The target is Photosystem II extrinsic protein U from Synechococcus sp.

Target sequence: AEIRNKVDDKIAETAGKVDLNNASVRRFQQYPGMYPTLAGKIVVGGPYDQVEDVLKLDLTERQKELFEKYKENFTVTDPEIALNEGFDRINDGQYR

Starting binder: GDESISFEDVVDAVLVAIIARDDEFDEYDDEELQEVGREFVRNRLEDGGLSKRDILENPPIEEFRREFERMLEERQ

All structures and outcomes here are computed predictions, and none has been measured at the bench.

The first mutant of the starting template, Asp30→Tyr, is predicted to bind far more weakly. Asp30, in the binder's third helix, rests against the target's Tyr35 and Pro36, and with tyrosine the binder has no reliable placement. The ring may fit poorly, or the aspartate itself may be needed.

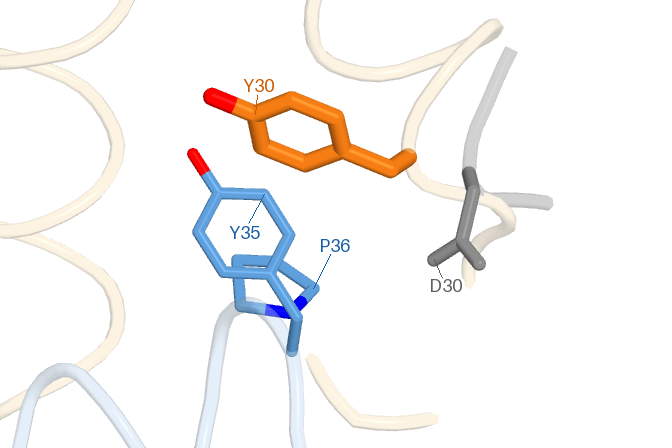
Asp30→Tyr beside target Tyr35 and Pro36, with the old side chain gray, the new one orange and target residues blue. Each close-up shows one of several predicted models, with close polar atoms joined by dashes; the text follows the consensus of the predictions, so the two can differ.

Combining Asp9→Gln, Val16→Trp, Ile19→Ser and Pro59→Met is predicted to be very damaging. In the template's first helix, Asp9 forms a salt bridge with target Arg26, Val16 meets target Val25 and Gly40, and Ile19 covers target Pro36 and Thr37. Loop residue Pro59 has no lasting contact. The mutant finds no convincing pose, perhaps through lost charge, crowding or lost nonpolar surface, but these effects cannot be separated.

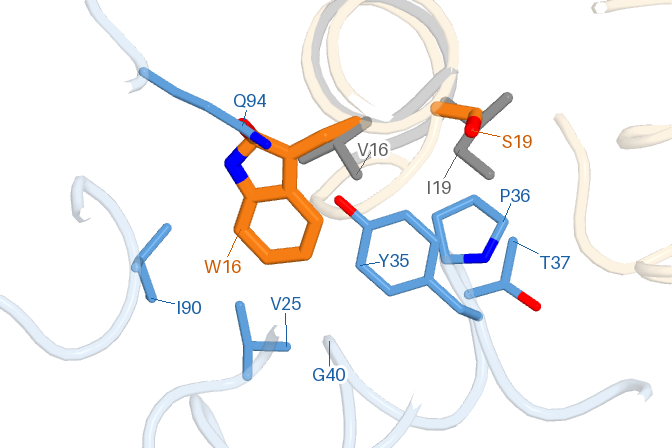
Val16→Trp and Ile19→Ser with target Val25, Pro36, Thr37 and Gly40.

Gln34→Met is predicted to be tolerated, with no clear gain. Either side chain at this third-helix position lies against target Tyr35 and Pro36. The binder shifts, and the changes appear to offset each other: its Asp12 gains a hydrogen bond to target Gln29, for example, while its Leu33 leaves target Pro36. The template keeps glutamine.

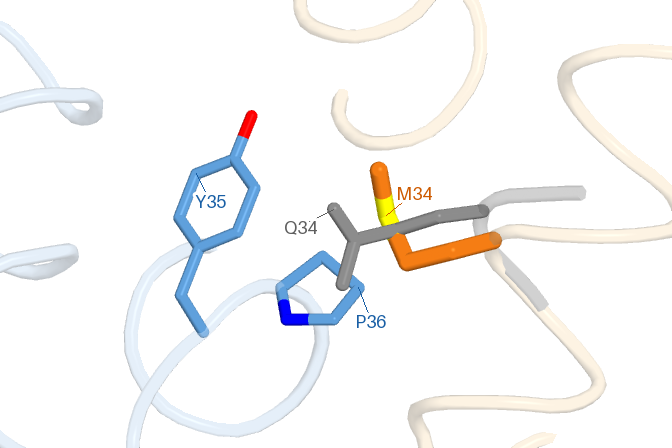
Gln34→Met beside target Tyr35 and Pro36.

The mutant with Ser4→Gly and Leu15→Phe is a better predicted binder and becomes the template. Position 4, in a loop, has no steady contact before or after. In the first helix, Leu15 touches only Pro36 of the target, whereas phenylalanine also reaches Tyr35. An aromatic ring suits these neighboring rings and is the likelier source of the gain, though neither mutation is tested alone. The pose shifts, shedding some packing on target Pro36, Gly40 and Ile90.

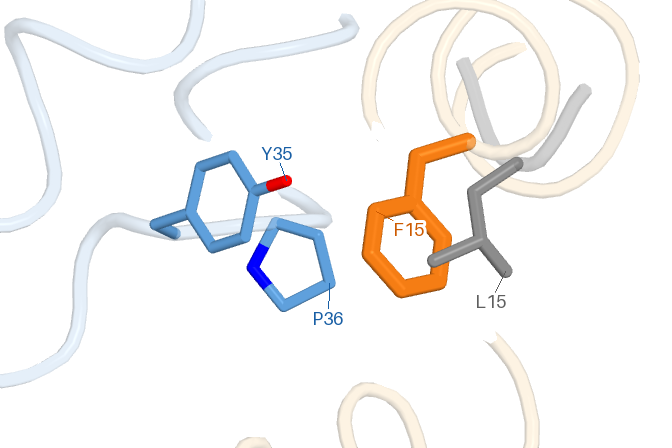
Leu15→Phe with target Tyr35 and Pro36.

Ile19→Val is predicted to improve binding and is carried forward. The shorter side chain still touches target Thr37, and the binder's Asp12 now reaches target Ile90. Removing a methyl group may let the first helix settle more comfortably while keeping a branched, nonpolar contact.

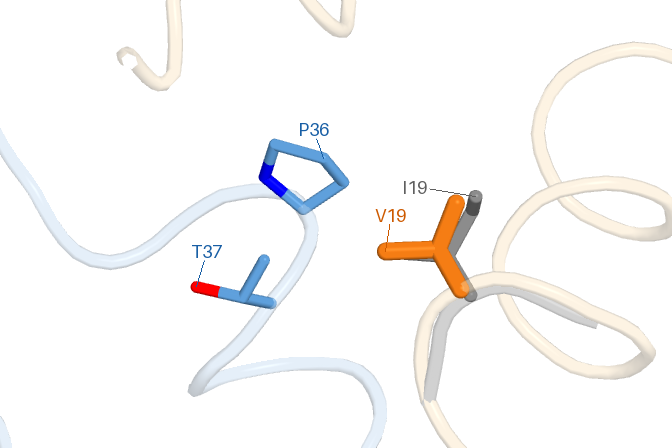
Ile19→Val near target Pro36 and Thr37.

With Val16→Leu, predicted binding is about unchanged. Valine touches target Val25, and the longer leucine extends to target Gly40, Val43 and Ile90 as well, while the binder's Asp12 loses its contact with Ile90. Wider coverage of this nonpolar patch brings no clear benefit here, so the template stays as it is.

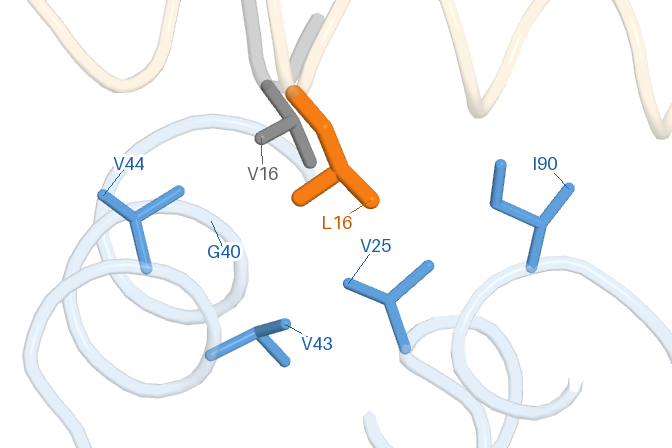
Val16→Leu among target Val25, Gly40, Val43 and Ile90.

Gln34→Met, now made in the template carrying Gly4, Phe15 and Val19, is predicted to impair binding. Both side chains contact target Tyr35, but the binder's Val19 comes off target Thr37 and its Asp30 comes off Tyr35. New hydrogen bonds to target Arg62, Asn91 and Tyr95 apparently do not compensate. The same mutation was neutral earlier, so its effect seems to depend on the surrounding sequence.

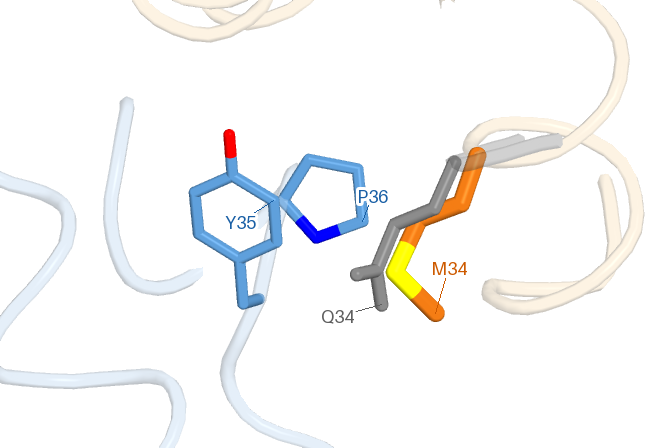
Gln34→Met with target Tyr35 and Pro36.

A mutant carrying Ala20→Asp, Asp26→His, Gln34→Tyr and Leu56→Trp is expected to be a much weaker binder. In the template, Ala20 sits against target Gly40, Gln34 lies on target Tyr35, and Leu56 grazes target Tyr95. Asp26, in the second helix, forms a salt bridge with the target's Lys41, touches its Thr60 and hydrogen-bonds to its Gln63. No dependable pose emerges for the mutant. Losing that network or forcing a charge against Gly40 could be responsible, as could the added bulk.

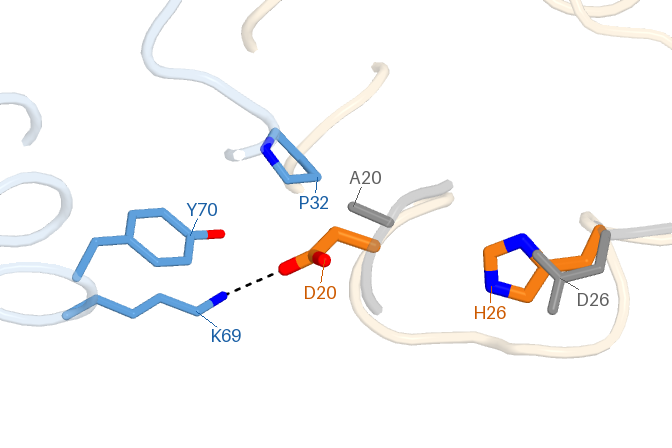
Ala20→Asp and Asp26→His with target Pro32, Lys69 and Tyr70, the old binder overlaid on the new pose.

Together, Asp26→Thr and Asp30→Lys are predicted to impair binding severely. The first removes the charge that pairs with target Lys41. The second puts a long, positive side chain where aspartate fits against target Gly33, Tyr35 and Pro36. The binder can no longer be placed with confidence, and either mutation might account for that.

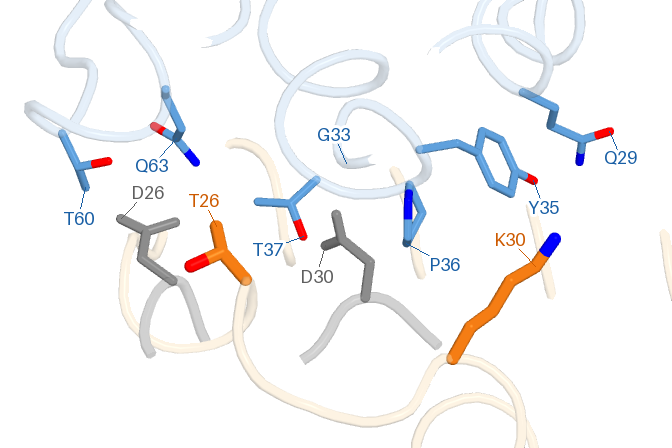
Asp26→Thr and Asp30→Lys with target Gly33, Tyr35, Pro36, Thr60 and Gln63.

Asp30→Ser alone gives a far poorer predicted binder. The template's fit against target Gly33, Tyr35 and Pro36 gives way to an uncertain pose. Since small serine fails as large tyrosine did, bulk alone is an unlikely explanation. Aspartate's shape or charge seems to matter, although it forms no salt bridge here.

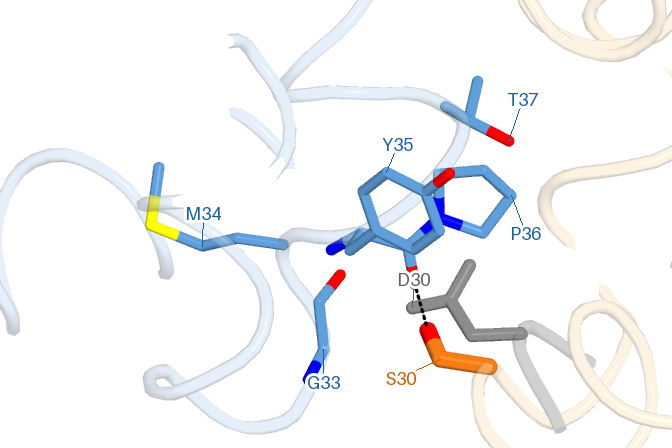
Asp30→Ser beside the target stretch from Gly33 to Thr37.

Glu3→Pro with Ile5→Val is predicted to bind much more weakly. Both positions lie in the binder's opening loop and make no consistent contact with the target in either version. Elsewhere, the binder's Asp26 loses its hydrogen bond to target Gln63 and its Asp12 leaves target Ile90, while contacts form with target Asn91 and Gln94. These changes do not readily explain so large a drop.

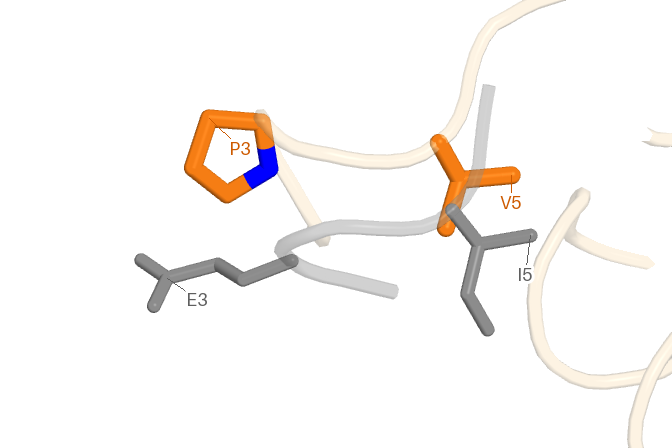
Glu3→Pro and Ile5→Val, with no target residue near enough to draw.

Leu56→Val, in the fourth helix, is predicted to be neutral. Leucine only brushes target Tyr95, whereas valine rests on target Ile90. The binder's Ile5 also meets Ile90, and hydrogen bonds appear to target Asn91 and Tyr95, but its Asp12 loses contact with Ile90. The template is unchanged.

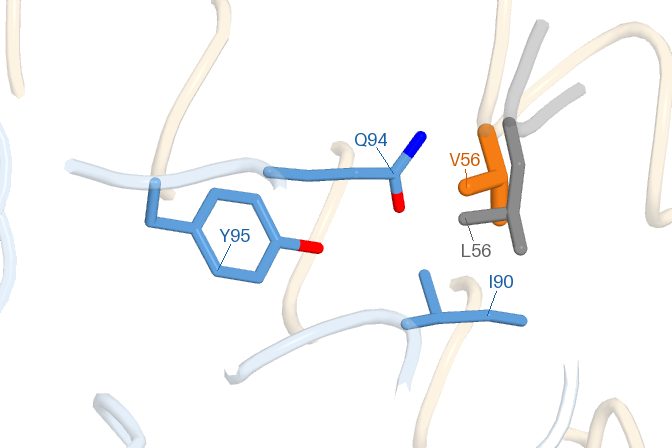
Leu56→Val near target Ile90, Gln94 and Tyr95.

Pairing Val16→Leu with Gln34→Met leaves expected binding about the same. Leucine again extends from target Val25 to Gly40, Val43 and Ile90, and methionine touches target Pro36 as well as Tyr35. Hydrogen bonds form to target Asp92, but the binder's Asp30 loses Tyr35, as in both earlier Met34 mutants. Leucine may be offsetting the cost of methionine, and the pair is not kept.

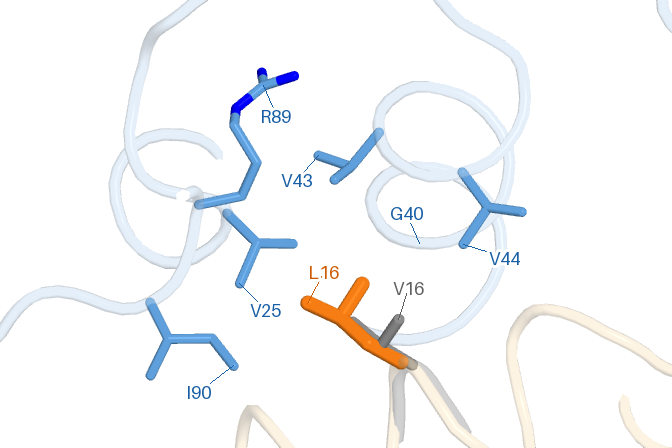
Val16→Leu with target Val25, Gly40, Val43 and Ile90.

Asp12→Glu with Phe15→Trp is predicted to be highly damaging. In the first helix, Asp12 forms a salt bridge with target Arg26, hydrogen-bonds to target Tyr35 and touches target Val25 and Ile90. Phe15 lies against that same tyrosine and target Pro36. Both mutations preserve the type of side chain but enlarge it, and the pose becomes unreliable, suggesting that at least one site has little room to spare.

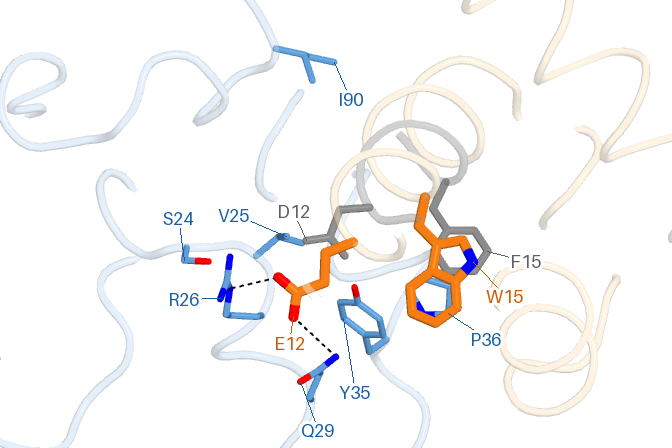
Asp12→Glu and Phe15→Trp with target Val25, Arg26, Tyr35 and Pro36.

The mutant combining Gly1→Ser, Val16→Leu, Asp54→Ala and Leu56→Val is predicted to bind slightly more tightly and becomes the template. Leu16 keeps target Val25 and adds Gly40 and Val43, while position 56 trades a glancing contact with target Tyr95 for packing against target Phe87. Positions 1 and 54 have no stable contact either way. Extra nonpolar packing may help, but Leu16 and Val56 were each neutral alone, so no single mutation earns the credit.

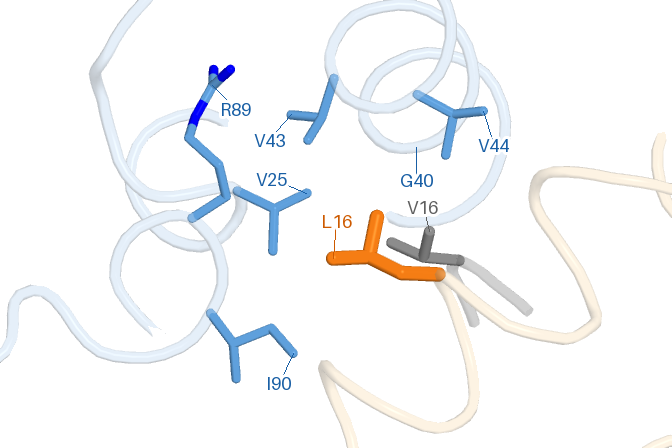
Val16→Leu beside target Val25, Gly40, Val43 and Val44.

Introducing Phe15→Arg, Ala20→Asn, Asp30→Trp and Val56→Ile yields a far poorer predicted binder. The template has Phe15 on target Tyr35 and Pro36, Asp30 on those residues and Gly33, Ala20 on target Gly40, and Val56 on target Phe87. The mutant lacks a trustworthy pose. Given the single mutants at position 30, losing that aspartate could be enough, though the other mutations may contribute.

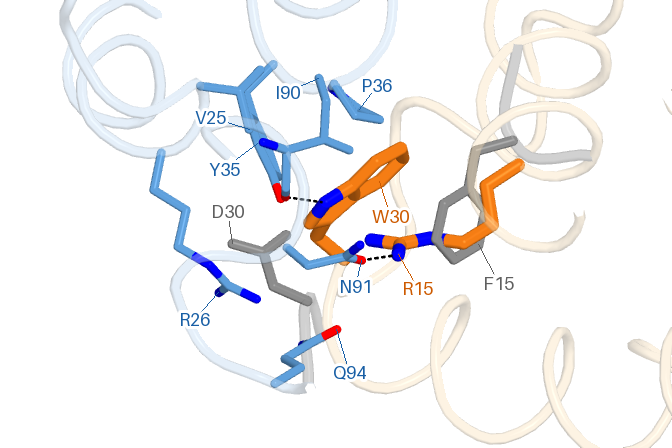
Asp30→Trp and Phe15→Arg with target Val25, Arg26, Tyr35 and Pro36.

The best design carries Gly1→Ser, Ser4→Gly, Leu15→Phe, Val16→Leu, Ile19→Val, Asp54→Ala and Leu56→Val. It is predicted to bind far more tightly than the starting binder, with a confidently modelled interface.

Final binder: SDEGISFEDVVDAVFLAIVARDDEFDEYDDEELQEVGREFVRNRLEDGGLSKRAIVENPPIEEFRREFERMLEERQ

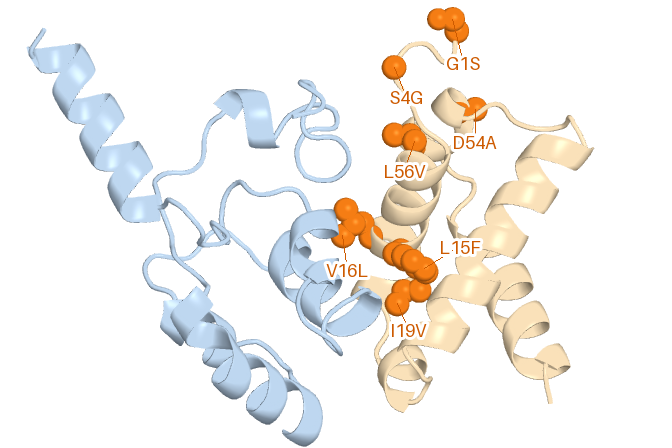
The final complex, with the target pale blue, the binder pale orange and side chains that differ from the start as orange spheres.

The predictions favor a binder with acidic residues flanking a compact nonpolar face. Its Asp9 and Asp12 pair with target Arg26, and its Asp26 engages target Lys41 and Gln63, though none of these is mutated alone. Around target Tyr35 and Pro36, the favored binder residues are an aromatic Phe15, Gln34 and especially Asp30. The nonpolar face also uses valine at 19 against target Thr37, leucine or valine at 16 against target Val25, and a small alanine at 20 against target Gody40's backbone-only surface, while Val56 adds a contact with target Phe87.

The predictions argue against replacing the binder's Asp30 and give no reason to put methionine at 34. More tentatively, because the mutations came in groups, they disfavor removing the salt-bridging aspartates, enlarging positions 12 and 15 together, placing tryptophan at 16 or polar residues at 19 and 20, and combining Pro3 with Val5 in the opening loop.